# Stepwise changes to a minibinder against a phage-related protein

The target is a phage-related protein from the Terrabacteria group.

Target sequence: MRWTVLLSDEVRTWYVGLSPSGKAATDRIIERLATYGYMLRMPHSKPLGDGLHELRFVAEDVSRRITYVLDREHQAVTLTTFRKQRLNERAEILRARRAQSAHEKARAADKHEAMKKGRKKP

Starting binder sequence: GGPLYYLLRVPLERVARRFGPGHPGLKVPVEPSDDPERLTRGVARAVERAFRRNPRASLAELRAAAEREARRLQ

The predicted pose of the binder on its target:
Amino acid sequence: MRWTVLLSDEVRTWYVGLSPSGKAATDRIIERLATYGYMLRMPHSKPLGDGLHELRFVAEDVSRRITYVLDREHQAVTLTTFRKQRLNERAEILRARRAQSAHEKARAADKHEAMKKGRKKP
Amino acid sequence: GGPLYYLLRVPLERVARRFGPGHPGLKVPVEPSDDPERLTRGVARAVERAFRRNPRASLAELRAAAEREARRLQ
Repeated sequence: MRWTVLLSDEVRTWYVGLSPSGKAATDRIIERLATYGYMLRMPHSKPLGDGLHELRFVAEDVSRRITYVLDREHQAVTLTTFRKQRLNERAEILRARRAQSAHEKARAADKHEAMKKGRKKP
Repeated sequence: GGPLYYLLRVPLERVARRFGPGHPGLKVPVEPSDDPERLTRGVARAVERAFRRNPRASLAELRAAAEREARRLQ
């Protein structure tokens, strides 16, 4: 079953600034995520624990990562993107976990607000 | 939370044939729309206009036209 891939503002902003070949590489990895969802594995995706995952690919001649979560109803929500460098992974994973927490909080708030406005479908 | 975007697939059978098998296609990030079919049609027409104006247009030029039209329609 096909997954809907949603881009955070950070990932969208980065994507728009890519060269044509960079966009092409990114389109291909995003299509893999849309096709495989939770079945996507190394070398294209690595689980980071606690529901956080990272896409792994080369764009514009650098190792690129896009972090994401698999949300309900076949949605893959991207969070952050970074260029893999020698010693930056730990900091970037922590940043991605903060983005994950913000996303989960926003989603919970949206559901609560929808229920308050009379749309009471658990 | 902040806005989310999805990659709109631009239906480009004519353009796809020019670039051959294995090309990455043409996708543009857009905000959710109440009428995604109208958005898709408008963007496809803009790409066709760009292609008619310059049959040697690169994929990058066609993508730029698609992105510009998507912004205009939203």

All structures and changes in binding described here are computed predictions, and none has been measured in the laboratory.

## Round 1: Y5A and L7V

Both changes fall in the binder's first strand. Tyr5 pairs its backbone with target Leu7, hydrogen bonds to target Asp9 and rests against target Arg12, while binder Leu7 meets target Leu7 and Tyr15. If Y5A and L7V are applied to the starting design, which serves as the parent, predicted binding goes down sharply. The variant cannot be placed reliably on the target. Shrinking both side chains probably strips away packing that holds the strand in place, though their effects cannot be separated.

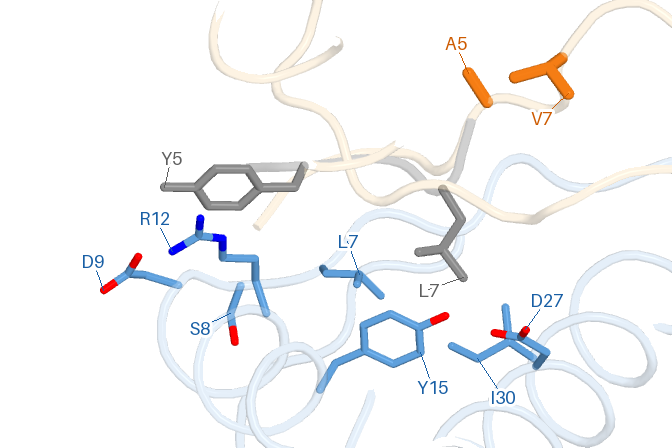
Y5A and L7V laid onto the parent's pose near target Leu7, Asp9, Arg12 and Tyr15, with old side chains gray, new ones orange and target residues blue. Throughout, dashed lines are the polar contacts of just the one model drawn; the text counts only contacts that most of the models share.

## Round 2: G1Q

Gly1, at the binder's N-terminus, only grazes target Ala106. In essence, G1Q moves predicted binding in neither direction, and the parent stays. Gln1 brushes target Ala102 instead, suggesting that this position is too loosely engaged to matter much.

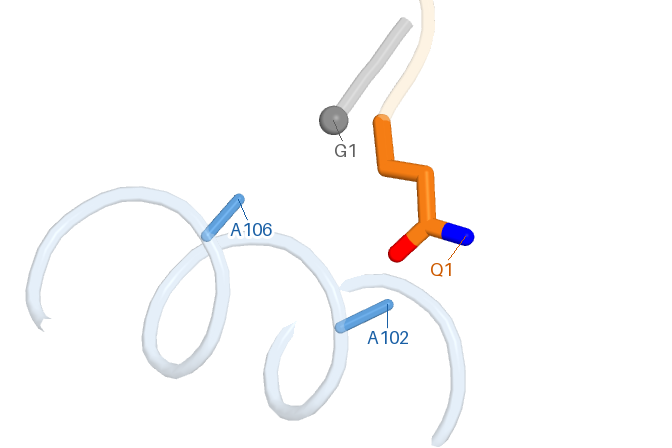
G1Q beside target Ala102 and Ala106.

## Round 3: L4D, Y5F and L7R

Binder Leu4, in the loop before the first strand, lies against target Leu6 and Val77. Binder Tyr5 and Leu7 together cover target Leu7, Asp9, Arg12 and Tyr15. The predicted consequence of these changes for complex formation is a large loss. No dependable bound arrangement emerges. Two charges arrive at largely nonpolar sites and the hydroxyl of Tyr5 disappears, any of which could contribute.

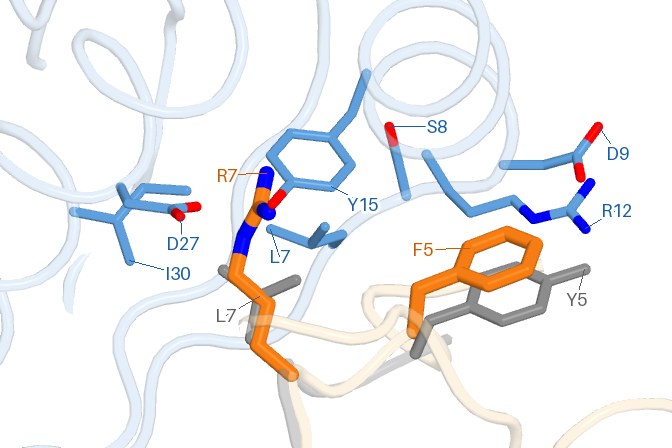
Y5F and L7R laid onto the parent's pose near target Leu7, Asp9, Arg12 and Tyr15.

## Round 4: L4K

Lysine replaces binder Leu4, which contacts target Leu6 and Val77. For the L4K variant, modelled affinity stays about level, and the parent is retained. Lys4 reaches the same two residues. Its long aliphatic stem can plausibly stand in for leucine while the charged tip remains in solvent.

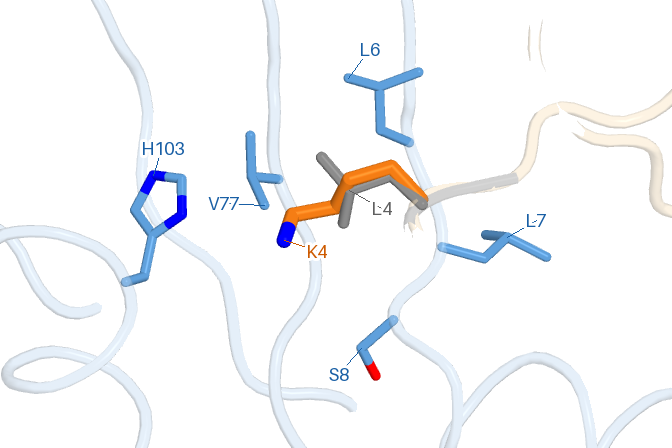
L4K with target Leu6, Val77 and His103.

## Round 5: P3S

Binder Pro3 sits in the N-terminal loop, in marginal contact with target Leu7, Ser8 and Asp9. Versus the parent, P3S is predicted to bind about equally well, and it is not adopted. Ser3 skims the same residues, so the proline ring appears dispensable.

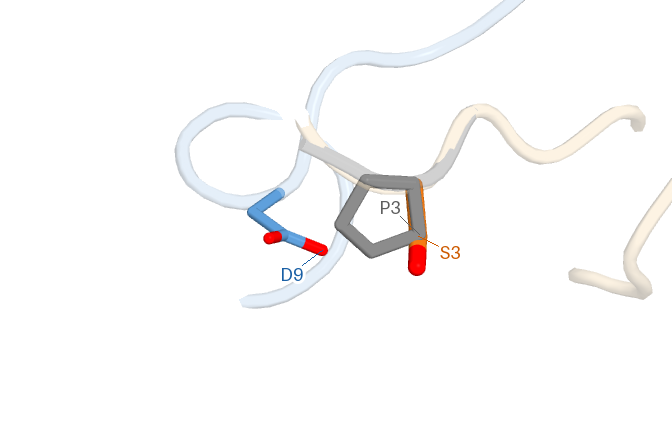
P3S next to target Asp9.

## Round 6: Y5D

This change affects only binder Tyr5, which pairs with target Leu7 and contacts target Asp9 and Arg12. If Y5D is applied, binding is expected to go down steeply. The position of the binder becomes uncertain. Aspartate lacks the ring's broad surface and would bring a negative charge near target Asp9, costs that likely outweigh any attraction to target Arg12.

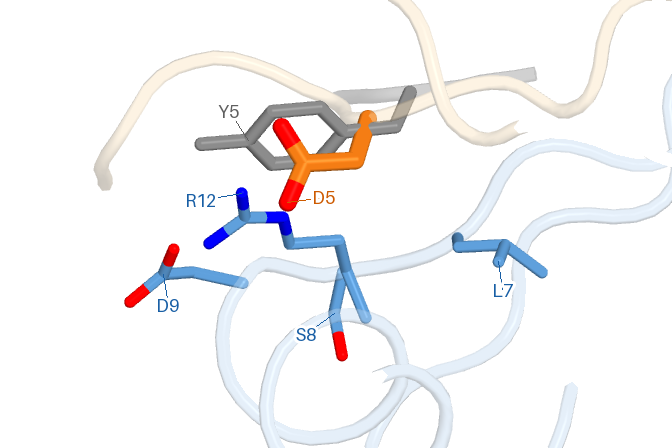
Y5D laid onto the parent's pose beside target Leu7, Ser8, Asp9 and Arg12.

## Round 7: P29W

Pro29, in the binder's second strand, nestles against Arg12, Tyr15 and Val16 on a target helix. P29W pushes predicted binding far downward. The modelled complex is too uncertain to assign new contacts. A likely explanation is that the compact proline fits a space that cannot hold an indole.

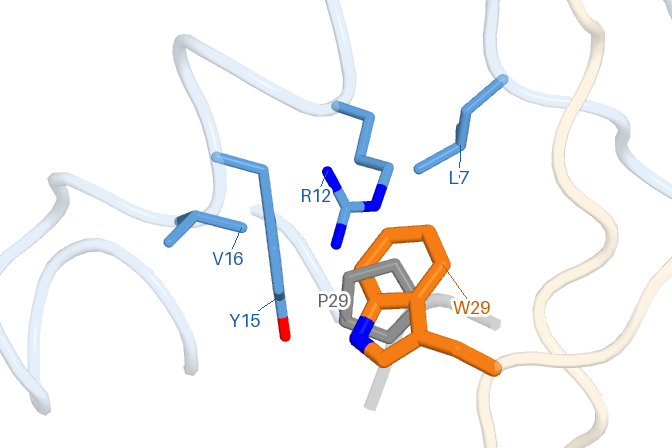
P29W with target Leu7, Arg12, Tyr15 and Val16.

## Round 8: L4I

Binder Leu4, resting on target Leu6 and Val77, is exchanged for its isomer. The computed effect of L4I on complex formation is a large loss. No trustworthy placement is found. Since lysine is tolerated here, shape seems more important than hydrophobicity: isoleucine branches at the β-carbon and may crowd the backbone just before the paired strand.

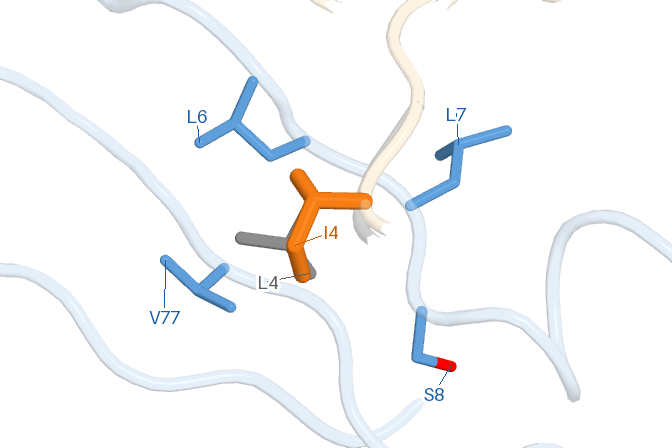
L4I with target Leu6, Leu7, Ser8 and Val77.

## Round 9: L7F and K27F

Binder Leu7 contacts target Leu7 and Tyr15. Lys27, in the binder's second strand, lies against target Asp27 and forms a salt bridge with target Glu31. For the double variant, predicted affinity relative to the parent rises, and it becomes the new parent.

Phe7 pairs its backbone with target Val5 and contacts target Val5, Leu7, Tyr15 and Ile30. Phe27 lies along target Asp27, Ile30 and Glu31, with hydrogen bonds from its backbone to target Tyr15 and Asp27. Binder Tyr6 also gains contact with target Thr4 and Leu6, while binder Arg9 approaches the like-charged target Arg2. The two rings probably cover the nonpolar surface around target Ile30 well enough to repay the lost salt bridge, but neither can be credited alone.

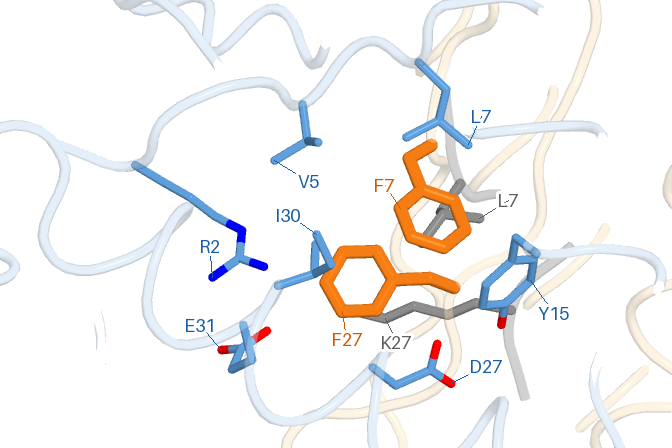
L7F and K27F among target Val5, Leu7, Tyr15, Asp27, Ile30 and Glu31.

## Round 10: P3Y, R63Y and E67N

Binder Pro3 lightly touches target Leu7, Ser8 and Asp9. In the binder's second helix, Arg63 leans on target Lys23 and forms a salt bridge with target Asp27, and Glu67 forms another with target Lys23. Versus the parent, the triple variant is predicted to bind worse.

Tyr3 remains peripheral. Tyr63 meets target Pro20 and Lys23 and hydrogen bonds to target Asp27 and the backbone of target Ala24. Asn67 has no lasting contact, and binder Arg9 loses its packing against target Arg2. The new interactions apparently fail to make up for two salt bridges, although no single change is isolated.

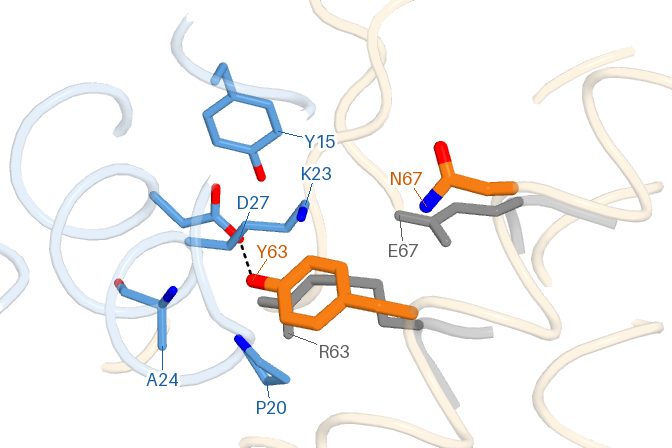
R63Y and E67N facing target Pro20, Lys23, Ala24 and Asp27.

## Round 11: L4I, F7V and F27L

Binder Leu4 contacts target Leu6 and Val77, while binder Phe7 and Phe27 both engage target Tyr15 and Ile30. If all three changes are applied, modelled binding goes down markedly.

Ile4 loses target Val77. Val7 keeps its backbone pairing but no longer reaches target Tyr15 or Ile30, and Leu27 gives up target Glu31 and the hydrogen bond to target Asp27. Binder Arg9 also loses packing against target Arg2. New hydrogen bonds, from binder Pro3 to target Asp9 and binder Arg63 to target Tyr15, do not compensate. The smaller side chains likely underfill the interface, though L4I is already damaging by itself in round 8.

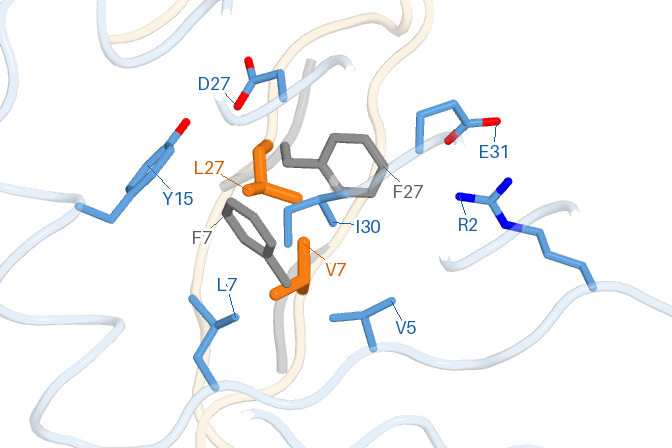
F7V and F27L among target Val5, Leu7, Tyr15, Asp27, Ile30 and Glu31.

## Round 12: L4F

An aromatic ring replaces the side chain of binder Leu4 beside target Leu6 and Val77. L4F pushes predicted binding upward and is carried forward in the new parent. Phe4 keeps both contacts and adds target Leu7, Ser8 and His103, although binder Tyr5 stops packing against target Asp9. Phenylalanine presumably covers more of this patch while avoiding the β-branch of isoleucine.

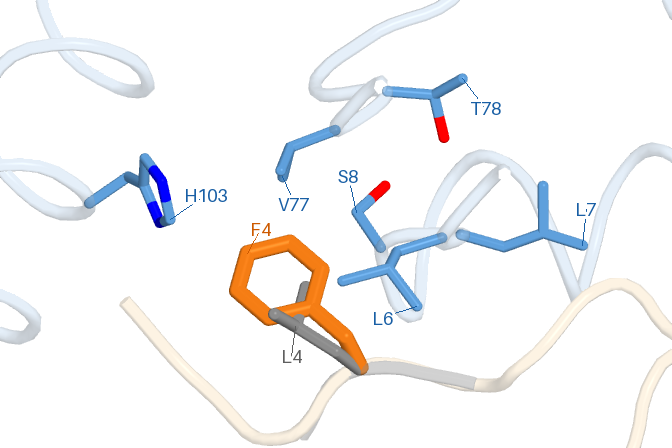
L4F with target Leu6, Leu7, Ser8, Val77 and His103.

## Round 13: R9N and F27V

Arg9, in the binder's first strand, sits against target Arg2 despite their like charges and forms a salt bridge with target Glu31. Binder Phe27 covers target Asp27, Ile30 and Glu31. The predicted consequence for complex formation is a severe loss. The variant has no well-defined bound position. Removing the salt bridge and the ring together may release the target helix around Glu31, outweighing any relief of charge repulsion.

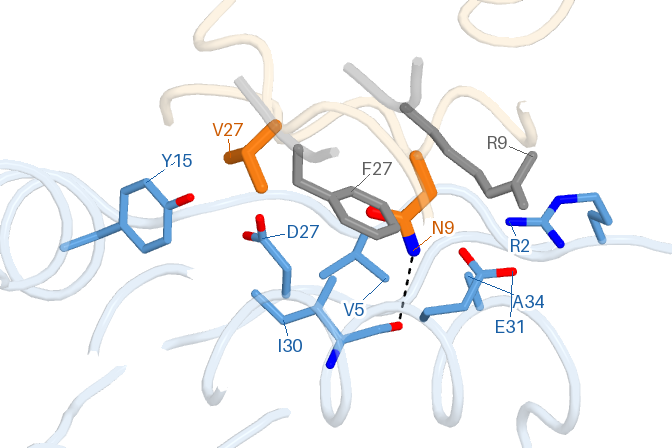
R9N and F27V near target Arg2, Asp27, Ile30 and Glu31.

## Round 14: F7G and F27D

Binder Phe7 contacts target Val5, Leu7, Tyr15 and Ile30, and binder Phe27 contacts target Asp27, Ile30 and Glu31. For this variant, computed affinity falls far below that of the parent. No reliable complex is obtained. Glycine would leave a cavity and loosen the strand, while aspartate would face two acidic target residues, so either could be responsible.

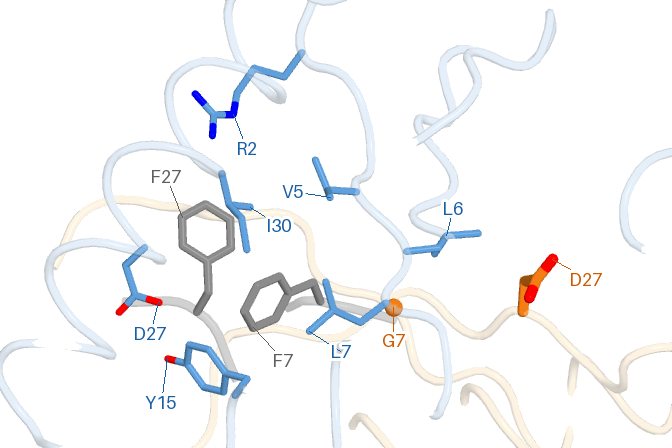
F7G and F27D near target Val5, Leu7, Tyr15, Asp27 and Ile30.

## Round 15: Y6A

Binder Tyr6 lies between the two backbone-paired residues of the first strand and contacts target Thr4. Versus the parent, Y6A is expected to bind worse. Ala6 only grazes target Val5 and Leu6, and binder Arg9 no longer rests on target Arg2. The ring probably supports the strand pairing by reaching across to the target's strand.

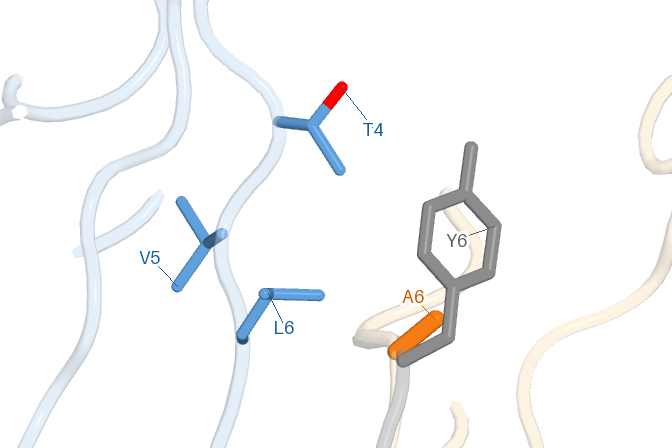
Y6A beside target Thr4, Val5 and Leu6.

## Round 16: R63L

Binder Arg63 runs alongside target Lys23 and forms a salt bridge with target Asp27. If R63L is applied, predicted binding goes down sharply. The binder can no longer be placed with confidence. Leucine offers target Asp27 no polar partner, whereas tyrosine keeps a hydrogen bond in the milder loss of round 10. This suggests that the interaction matters, although the two variants also differ elsewhere.

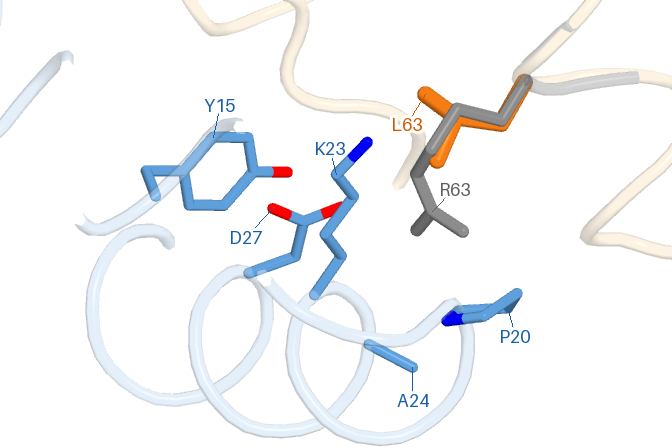
R63L laid onto the parent's pose near target Tyr15, Lys23 and Asp27.

## Round 17: Y5F and G25Y

In this parent, binder Tyr5 pairs with target Leu7 and contacts target Arg12. Gly25, in the binder's second strand, makes a backbone hydrogen bond to target Glu31. Together, Y5F and G25Y push modelled binding downward.

Phe5 preserves both interactions of the tyrosine. Tyr25 lies against target Asp27 and Glu31 without the hydrogen bond, and binder Pro24 loses contact with target Arg28 and Glu31. This points toward bulk at position 25 displacing the adjacent loop, though a cost from the missing hydroxyl at position 5 is not excluded.

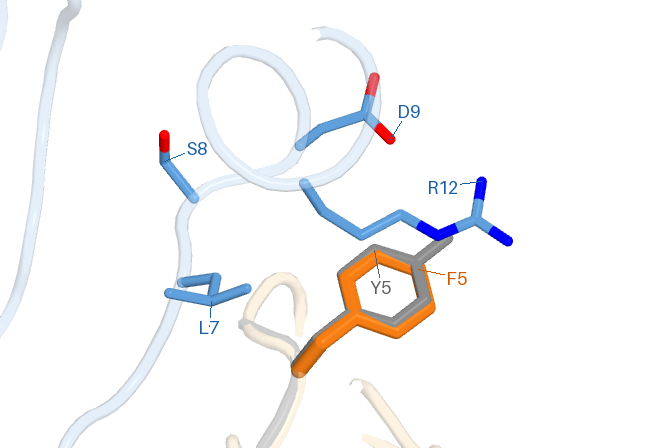
Y5F with target Leu7, Ser8, Asp9 and Arg12.

## Round 18: F7I and G25R

Binder Phe7 spans target Val5, Leu7, Tyr15 and Ile30, and the backbone of binder Gly25 bonds to target Glu31. The computed effect of the two changes on complex formation is a large loss. The bound geometry is too uncertain to interpret. Isoleucine may lack the reach of the ring, as valine does in round 11, and arginine may be too large for position 25.

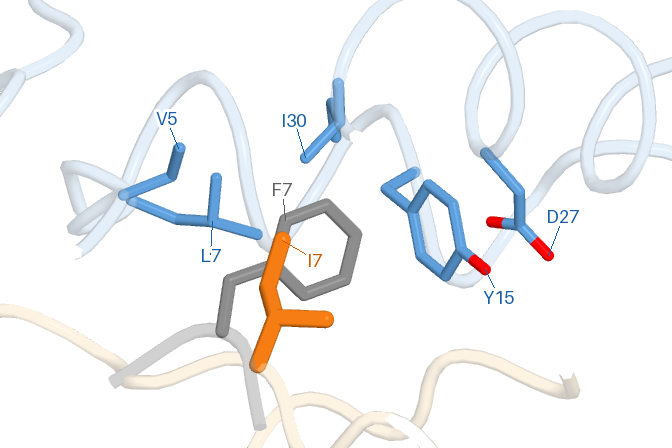
F7I among target Val5, Leu7, Tyr15, Asp27 and Ile30.

## Round 19: G2L, F4L and G25A

Binder Gly2 has no persistent target contact. Binder Phe4 touches target Leu6, Leu7, Ser8, Val77 and His103, and binder Gly25 hydrogen bonds to target Glu31. For the triple variant, predicted affinity relative to the parent rises, and all three changes are kept.

Leu2 reaches target Ala102, Leu4 retains only target Val77, and Ala25 just brushes target Asp27 and Glu31. Binder Tyr5 regains target Asp9, and binder His23 meets target Asp27. Packing is lost between binder Arg9 and target Glu31, and between binder Pro24 and target Arg28. The new nonpolar contact and a resettled loop may help, but this mixture of gains and losses does not clearly explain the result.

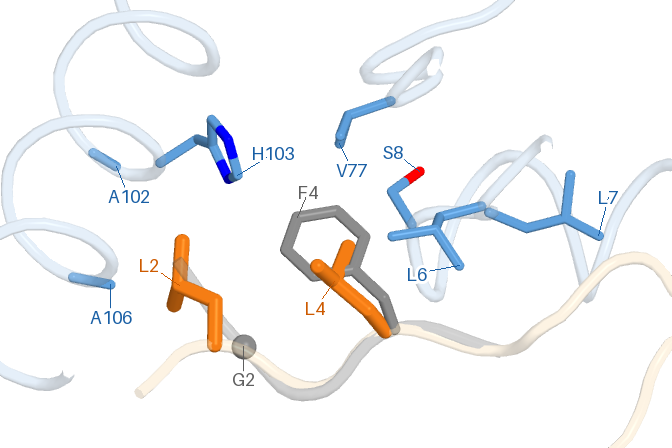
G2L and F4L near target Leu6, Val77, Ala102 and His103.

## The resulting design

The round 19 variant is the best overall and is predicted to bind far better than the starting design, with a confidently modelled interface. It carries G2L, L7F, G25A and K27F, position 4 having returned to leucine.

Final binder sequence: GLPLYYFLRVPLERVARRFGPGHPALFVPVEPSDDPERLTRGVARAVERAFRRNPRASLAELRAAAEREARRLQ

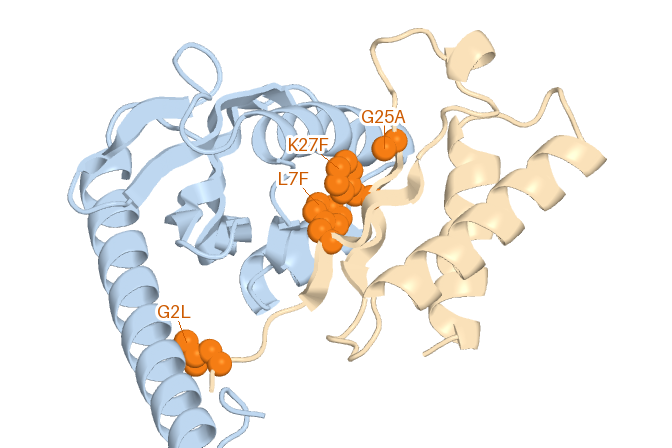
The whole final complex, with the target pale blue, the binder pale orange and side chains that differ from the start shown as orange spheres.

## What this target wants from a binder

The predictions favor a binder strand whose positions 5 and 7 pair with the backbone of target Leu7 and Val5. Its preferred side chains are aromatic: Tyr5 by target Asp9 and Arg12, Tyr6 over target Thr4 and Leu6, and Phe7 against target Tyr15 and Ile30. In the binder's second strand, they favor Phe27, introduced together with Phe7, and a compact Pro29.

Around this core, the models favor complementary charges, with binder Arg9 facing target Glu31, binder Arg63 facing target Asp27 and binder Glu67 facing target Lys23. Of these, only Arg63 is tested alone. Binder position 4 accepts leucine, lysine or phenylalanine, the last being the best single change there, while positions 1 and 3 appear permissive.

The predictions disfavor isoleucine at binder position 4, aspartate at 5, alanine at 6, tryptophan at 29 and leucine at 63. On the weaker evidence of combined changes, they also argue against smaller replacements for Phe7 or Phe27 and against bulky side chains at position 25.